A phenylalanine sits on a loop of elongation factor 1-beta from a Candidatus Woesearchaeota archaeon, offering a large aromatic surface to an approaching protein. Nearby lie a hydrophobic patch and loops carrying acidic side chains. This is the site addressed here by a helical minibinder of 94 residues. All structures and outcomes below are a computer's predictions, and none is an experimental measurement.

Target sequence, possibly one domain of the protein: MAKVIMTWKVMPEDSETNLEDIKVEVKKVIEGFDGVINGEMTEEPLAFGLKFVKVSFAYDEDKGTTDDLEEELSSGDLIQSVEVLSVGRAMG

Starting binder: KLTFDDVVKLVKEKLKGFPDKDREEVIDLLRFFFASAKKKAKRRKKRAKAKKKKGADDELDLIVTTLRDLARFLKGKRKEVARIFLSILAEILA

In silico complex, binder last:
Amino acid sequence: MAKVIMTWKVMPEDSETNLEDIKVEVKKVIEGFDGVINGEMTEEPLAFGLKFVKVSFAYDEDKGTTDDLEEELSSGDLIQSVEVLSVGRAMG
Amino acid sequence: KLTFDDVVKLVKEKLKGFPDKDREEVIDLLRFFFASAKKKAKRRKKRAKAKKKKGADDELDLIVTTLRDLARFLKGKRKEVARIFLSILAEILA
């Protein structure tokens, strides 16, 4: 069964948003979709000390797309937007 | 009528003497603050439900909020860039 490897760029709601709160919410949504996070989520620089969260995860191709997850996250109070940085496939 | 695209263009002009990377980062930051203000305004309308459109200048309000918040954010980081945003804000409000 093929797995999809997804990498997300998760932008905070504003400059004061706690990135750890974002990581908790992202983990909850990914695992609720039966996704498995690859390694650790990282905080990446954007500009002038502002950072975003980067996460890579795998899920079964049979689950469909992640579009609804991305909309769920971005509609909340913590996350301004979710951008797909890469999408790949892996065997097993 | 002033739009956010007009503001982006003006900011690019004011930053013309800066390295390209610095200018790109400032523009990314400007877009980030605008998107934040816009989403918060939409959420406020959604929660209120009964509130009608406030006026024709919703984008102007977002621009003003964006420039003020961004200048405040940059004040402790890049004071010269913060001053540019404050000068643009002053021109808009004149």
């Amino acid at each position: 069964m093929a797995k999809v490897i997804m990498t997300w760029k998760v932008m905070p709601e504003d400059s004061e948003t706690n990135l750890e709160d974002i990581k908790v919410e992202v983990k909850k949504v990914i695992e609720g979709f039966d996704g498995v996070i690859n390694g650790e989520m990282t905080e990446e620089p954007l500009a002038f000390g502002l950072k975003f969260v980067k996460v890579s995860f795998a899920y079964d191709e049979d689950k469909g797309t992640t579009d609804d997850l991305e909309e769920e996250l971005s509609s909340g109070d913590l996350i301004q937007s979710v951008e797909v940085l890469s999408v790949g496939r892996a065997m097993g | 009528k002033l739009t956010f695209d007009d503001v982006v263009k003006l900011v690019k002009e004011k930053l013309k003497g800066f390295p390209d990377k610095d200018r790109e980062e400032v523009i990314d930051l400007l877009r980030f603050f605008f998107a934040s203000a816009k989403k918060k305004a939409k959420r406020r309308k959604k929660r209120a439900k009964a509130k009608k459109k406030k006026g024709a200048d919703d984008e102007l309000d977002l621009i003003v909020t964006t420039l003020r918040d961004l200048a405040r954010f940059l004040k402790g980081k890049r004071k010269e860039v913060a001053r540019i945003f404050l000068s643009i804000l002053a021109e808009i409000l004149a």

That loop residue is the target's Phe48, and the binder surrounds it with Val26, Leu29, Leu74, Lys77 and Arg78. Along the binder's second helix, Phe32 rests on the hydrophobic patch, while Lys39, Lys40 and Arg43 meet the acidic loops. Each design is compared with the baseline, the best sequence so far, and its substitutions are kept only if it does better.

## Design 1

With Phe32 to Leu and Leu74 to Met, the modelled interface deteriorates. The binder's Phe32 spans target Met11, Pro12, Asp14, Leu50 and Gln80, whereas leucine reaches only Met11 and Gln80. Met74 still touches target Phe48, so the smaller footprint at 32 is the likelier cause.

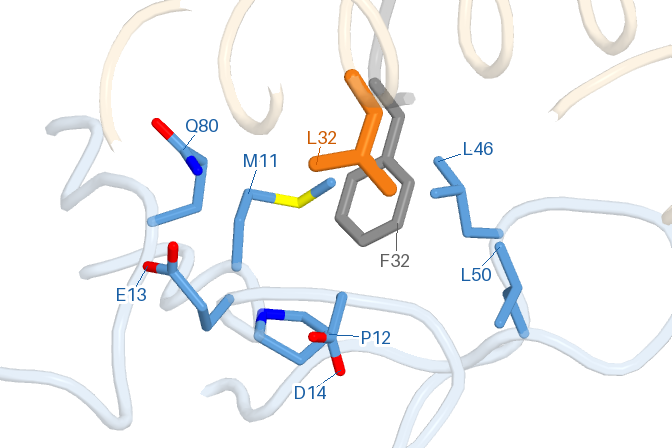
Phe32 to Leu near target Met11, Pro12 and Gln80, with the old side chain gray, the new one orange and target residues blue. The close-ups each come from a single predicted structure, whose polar contacts are dashed; some don't hold up in repeat predictions, and the text doesn't count them.

## Design 2

Arg47 to Tyr and Phe73 to Leu are strongly disfavored by the calculation, which can no longer place the binder reliably. In the baseline, Phe73 leans on target Ser15 and Arg47 has no lasting partner. Losing the ring at 73 may matter, but there are no new contacts to interpret.

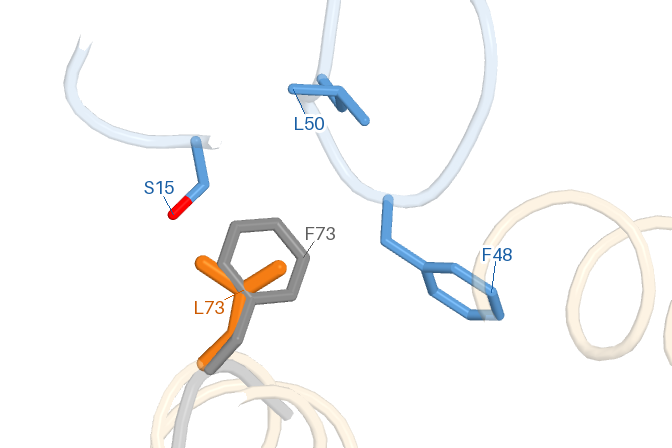
Phe73 to Leu, overlaid on the earlier pose beside target Ser15, Phe48 and Leu50.

## Design 3

Ala35 to Gly with Phe73 to Tyr is expected to enhance affinity. Tyrosine keeps the contact with target Ser15, and its hydroxyl allows a new hydrogen bond to the backbone of target Phe48. Gly35 only grazes target Gln80, while binder Asp28 now reaches target Leu46. The hydrogen bond is a plausible source of the gain, though it is not tested alone. Both substitutions enter the baseline.

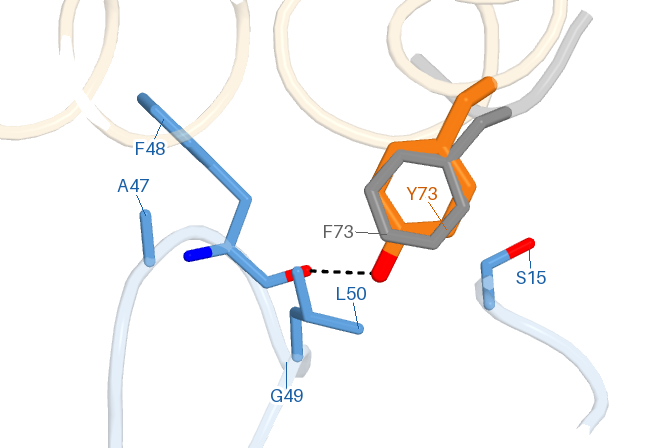
Phe73 to Tyr beside target Ser15 and Phe48.

## Design 4

The calculation disfavors Glu25 to Gln combined with Lys77 to Glu. Gln25 adds target Phe48 to the existing contact with Ala47, but Glu77 loses touch with Phe48. Lysine's long hydrocarbon stem can lie against a ring, and the shorter, negative glutamate probably does this poorly.

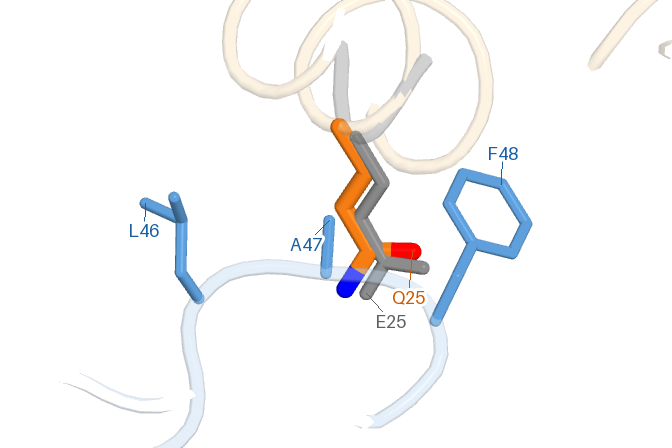
Glu25 to Gln next to target Ala47 and Phe48.

## Design 5

When Glu25 to Gln is paired with Lys39 to His, the modelled interface improves. Gln25 again reaches target Phe48. Lys39 forms a salt bridge with target Glu13 and hydrogen bonds to the backbone of Ser74, Gly76 and Ile79. Histidine hydrogen-bonds to Glu13 instead, keeps the Ser74 and Ile79 bonds, and rests against Gln80.

Elsewhere, binder Phe32 gains target Leu46 as Asp28 loses it, binder Ser36 gains a backbone hydrogen bond with Gln80, and binder Lys40 meets Glu13. The compact polar ring may let the helix settle better. Both substitutions are kept.

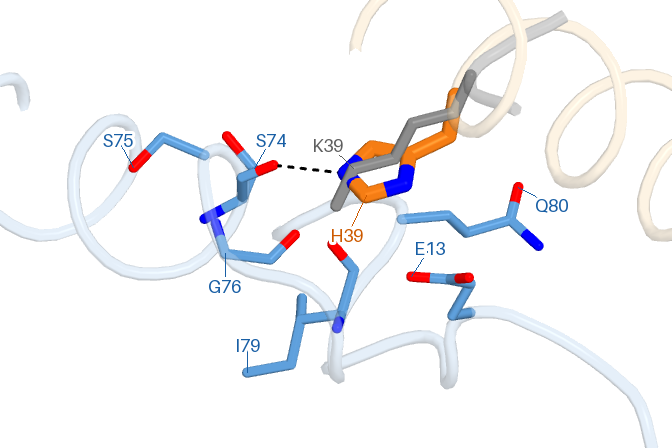
Lys39 to His among target Glu13, Ser74, Ile79 and Gln80.

## Design 6

Arg43 to Tyr and Tyr73 to Asp make the modelled interface deteriorate sharply, leaving no trustworthy pose. The pair removes both Arg43's salt bridge with target Glu13 and the ring that links target Ser15 and Phe48. Either loss could contribute.

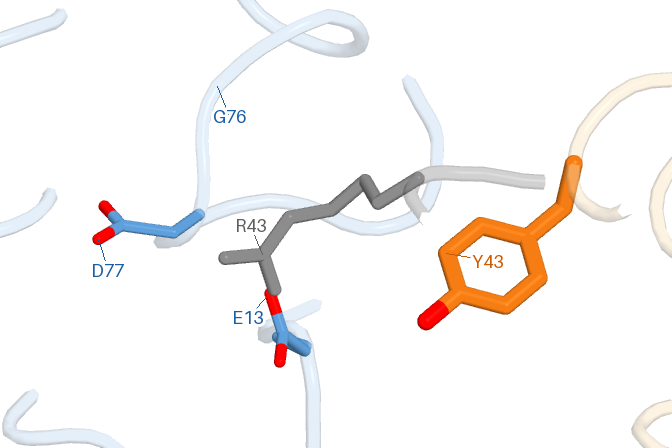
Arg43 to Tyr, overlaid on the earlier pose near target Glu13, Gly76 and Asp77.

## Design 7

Phe32 to Tyr plus Phe33 to Tyr is expected to reduce affinity greatly. Tyr32 keeps most of the old contacts and adds hydrogen bonds to the backbone of target Pro12 and Asp14, while position 33 stays marginal. However, binder Ser36 loses its links to target Asp14 and Gln80. Accommodating a hydroxyl may disturb the fit: extra hydrogen bonds do not guarantee a better design.

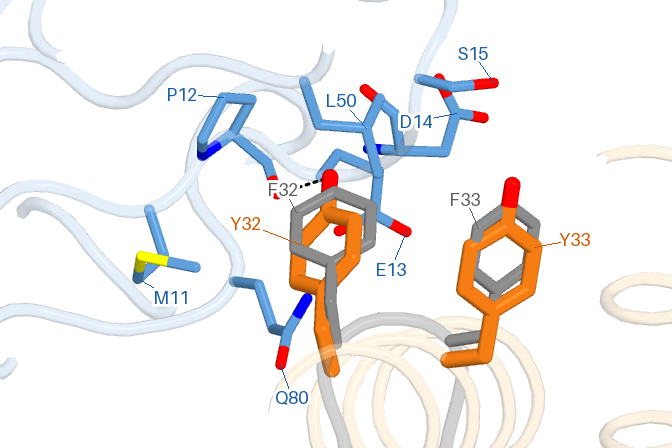
Phe32 to Tyr and Phe33 to Tyr near target Pro12, Asp14, Ser15 and Leu50.

## Design 8

Phe32 to Trp with Tyr73 to Ile is heavily disfavored, and the calculation finds no dependable binding position. Tryptophan may be too bulky for the patch around target Met11, and isoleucine lacks a hydroxyl to bond with the Phe48 backbone. Their effects cannot be separated.

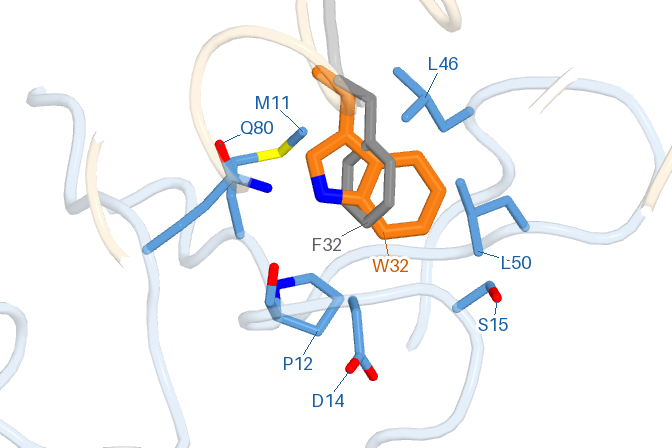
Phe32 to Trp, overlaid on the earlier pose by target Met11, Pro12, Leu46 and Leu50.

## Design 9

His39 to Lys and Leu62 to Ile are expected to reduce affinity. Lysine restores the salt bridge with target Glu13 and the bond to Gly76, but the contacts that binder Phe32, Ser36 and Lys40 gained in design 5 disappear. Position 62 is off the interface, so this supports histidine as the better fit at 39.

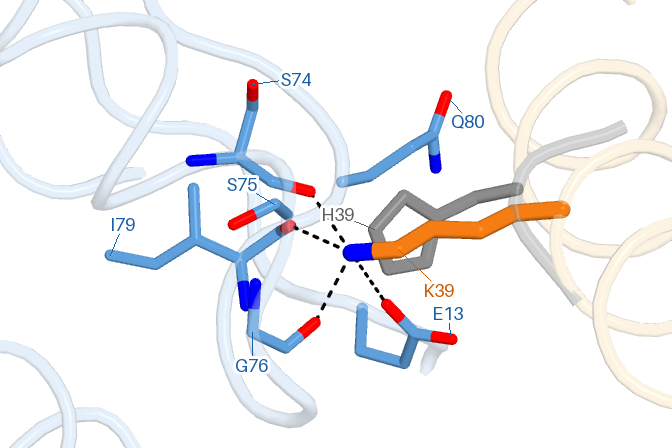
His39 to Lys among target Glu13, Ser74, Gly76 and Ile79.

## Design 10

After Phe32 to Ala and Arg78 to His, the modelled interface deteriorates severely and the binder's placement becomes uncertain. A methyl group cannot cover the target's hydrophobic patch as a ring does. Histidine may also lack the reach that brings Arg78 against target Phe48.

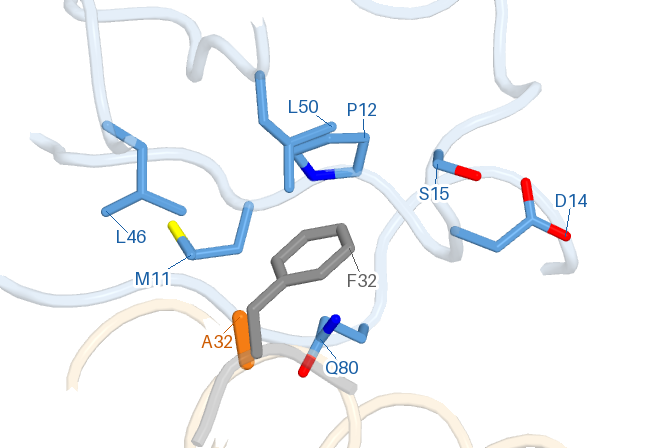
Phe32 to Ala, overlaid on the earlier pose by target Met11, Pro12, Leu46 and Leu50.

## Design 11

The calculation strongly disfavors Gly35 to Val with His39 to Phe. Phenylalanine has no polar ring atoms, so the hydrogen bonds to target Glu13, Ser74 and Ile79 vanish, leaving faint contact with Ser74 and Gln80. Val35 only brushes Gln80, and binder Phe32 and Ser36 lose contacts too. A ring alone seems insufficient at 39.

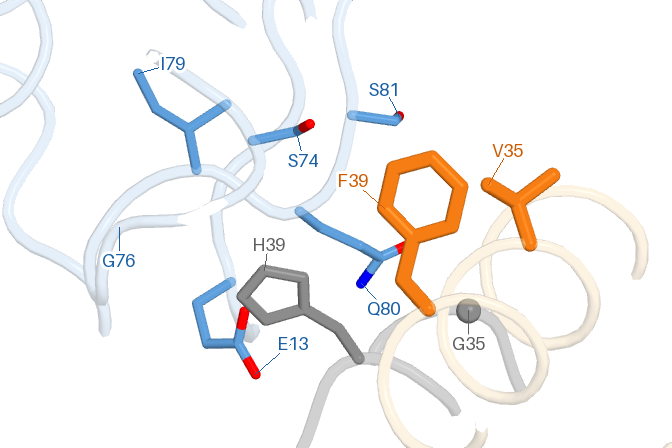
His39 to Phe and Gly35 to Val near target Glu13, Ser74, Ile79 and Gln80.

## Design 12

A large drop in affinity is expected from Phe32 to Met with Lys40 to Ile. The binder adopts a different pose, in which Met32 touches only target Leu46 and Ile40 lies against target Glu83. Without the broad ring and Lys40's salt bridge to target Asp14, too little may remain to hold the original arrangement.

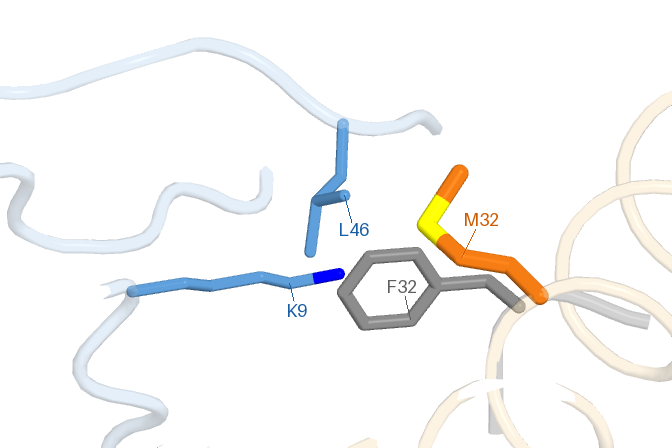
Phe32 to Met near target Lys9 and Leu46, with the old binder overlaid on the new pose.

## Design 13

Arg43 to Leu and Val81 to Ile are favored by the calculation. Leucine keeps the contact with target Asp77 but gives up the salt bridge to Glu13, and binder Ser36 loses its contact with target Asp14. Position 81 stays off the interface. The contacts do not explain the gain, although exposed salt bridges often contribute little and leucine suits a helix. Both substitutions join the baseline.

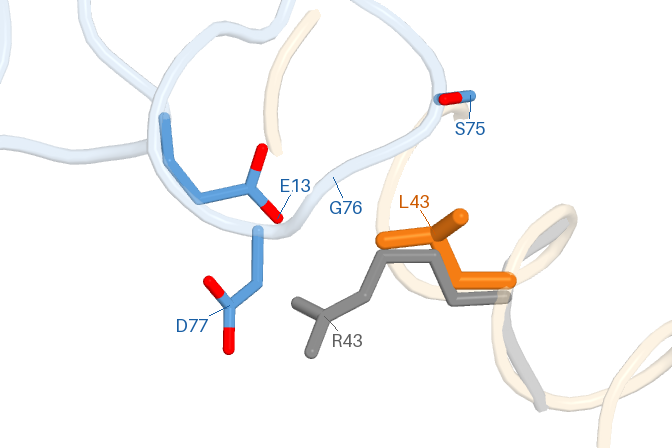
Arg43 to Leu beside target Glu13 and Asp77.

## Design 14

With Val7 to Gly and Lys40 to Arg, the modelled interface deteriorates markedly. Lys40 touches target Glu13 and forms a salt bridge with Asp14, whereas arginine, despite its equal charge, only skims Glu13. Position 7 does not contact the target, but glycine there could destabilize the binder's first helix.

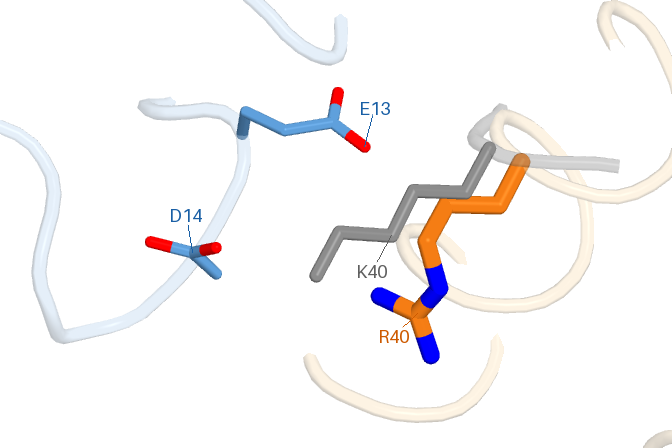
Lys40 to Arg beside target Glu13 and Asp14.

## Design 15

Ser36 to Asn together with Lys77 to His is expected to reduce affinity substantially. Asn36 keeps the backbone bond with target Gln80 but loses serine's hydrogen bond to the Glu13 backbone. Binder Lys40 also parts from target Glu13 and Asp14, perhaps because the larger asparagine crowds that loop. His77 makes only slight contact with target Phe48.

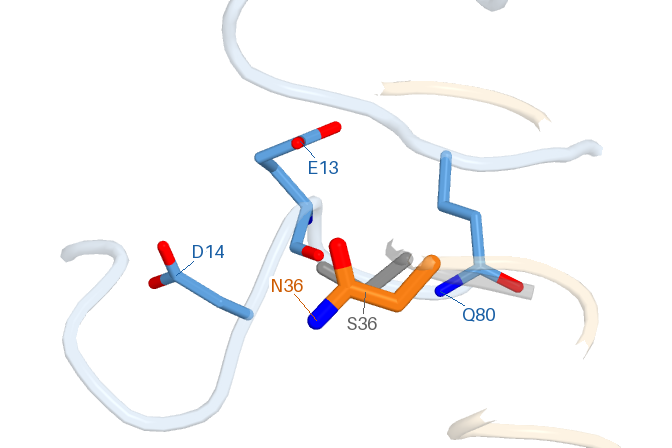
Ser36 to Asn near target Glu13, Asp14 and Gln80.

## Design 16

Leu2 to Ile and Val26 to Met are disfavored by the calculation. Position 2 has no target partner. Met26 touches target Phe48 as valine does, but binder Leu74 and Lys77 lose that ring, suggesting that the longer side chain displaces it.

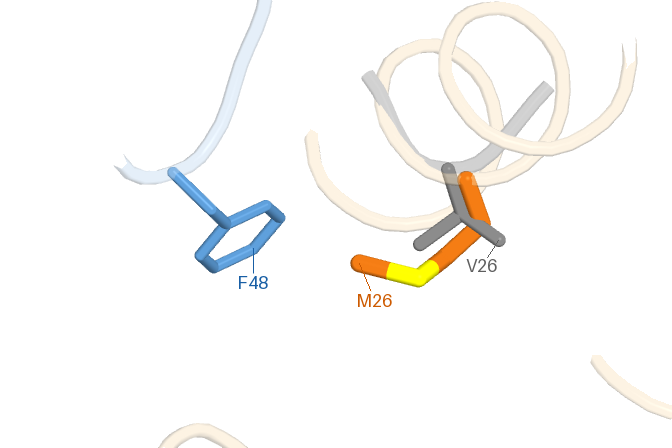
Val26 to Met against target Phe48.

## Design 17

The modelled interface deteriorates with Leu29 to Met and Gly35 to Thr. Met29 retains leucine's contacts with target Ala47, Phe48 and Leu50, Thr35 presses on target Gln80, and binder Tyr73 gains Leu50. Yet the hydrogen bonds from binder Ser36 to Gln80 and from His39 to target Ile79 are lost. Bulk at 35 may nudge the helix away.

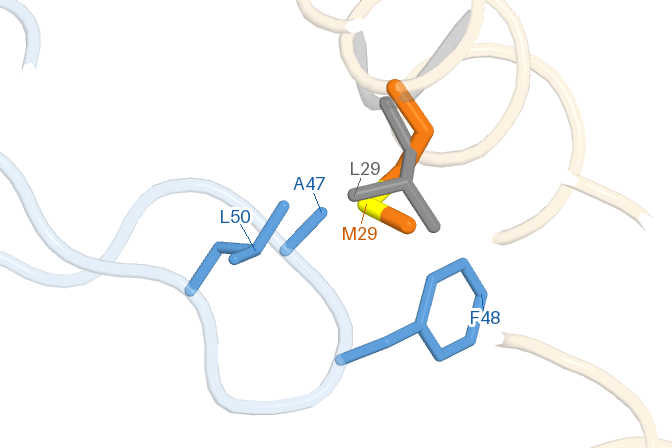
Leu29 to Met beside target Ala47, Phe48 and Leu50.

## Design 18

Lys45 to Arg and Lys52 to Gly leave the modelled interface about as good as before. Neither position engages the target. Binder Tyr73 gains contact with target Phe48 while His39 loses its bond to target Ile79, and the baseline stands.

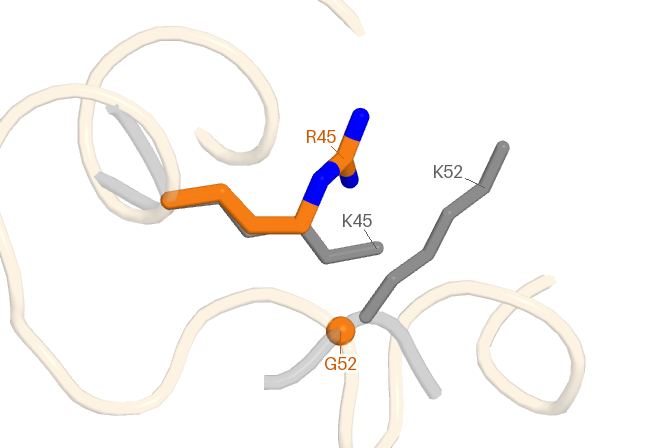
Lys45 to Arg and Lys52 to Gly, with no target residue near enough to draw.

## Design 19

Phe32 to Tyr with Leu74 to Ala is strongly disfavored by the calculation. Tyr32 hydrogen-bonds to the backbone of target Pro12 but leaves Asp14. Binder Ala74 and Gln25 both lose target Phe48, and hydrogen bonds from binder Ser36 to Gln80 and His39 to Glu13 disappear. Both the ring's enclosure and the polar network appear to suffer.

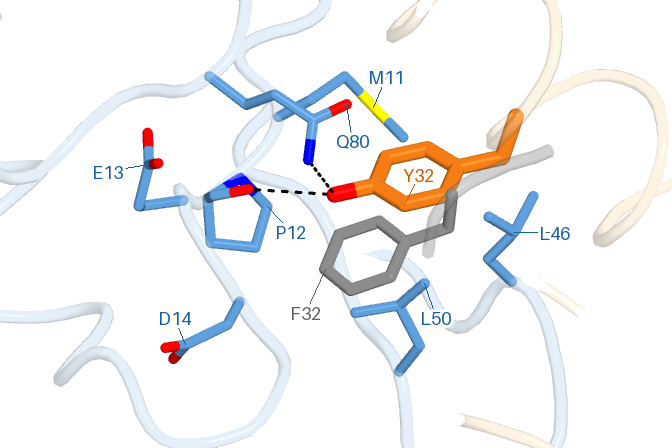
Phe32 to Tyr near target Met11, Pro12, Leu46, Leu50 and Gln80.

## What the target wants

The best is design 13, whose modelled interface is confidently placed and greatly improved over the start. It carries Glu25 to Gln, Ala35 to Gly, Lys39 to His, Arg43 to Leu, Phe73 to Tyr and Val81 to Ile.

Final binder: KLTFDDVVKLVKEKLKGFPDKDREQVIDLLRFFFGSAKHKAKLRKKRAKAKKKKGADDELDLIVTTLRDLARYLKGKRKEIARIFLSILAEILA

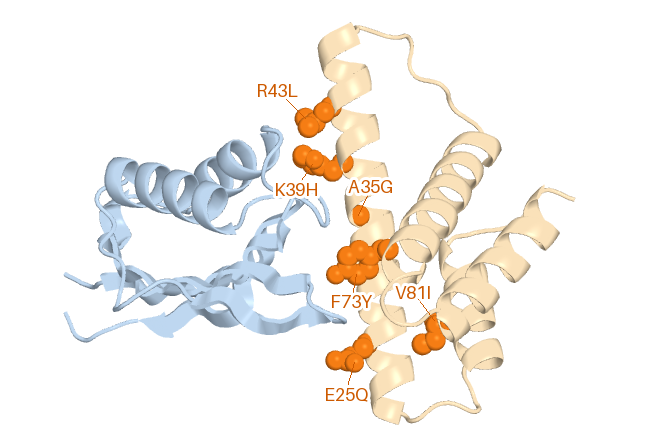
The final complex, with the target pale blue, the binder pale orange and the side chains that differ from the start as orange spheres.

Because substitutions come in pairs, preferences at single positions remain inferences. The predictions favor phenylalanine at binder position 32, covering target Met11, Pro12, Leu46 and Leu50. Every design with a smaller, larger or more polar residue there fares worse. Around target Phe48, they favor a close enclosure of binder Gln25, Val26, Leu29 and Leu74, the long stems of Lys77 and Arg78, and Tyr73 bonding to the loop's backbone.

At the acidic loops, the predictions favor well-fitted polar groups on the binder: a small Ser36, a hydrogen-bonding His39 and Lys40 for target Asp14. Positive charge appears dispensable at 43, where leucine serves. They argue against bulk at 26, 35 or 36, a nonpolar ring at 39, loss of the ring at 73, and shorter side chains at 74 or 77.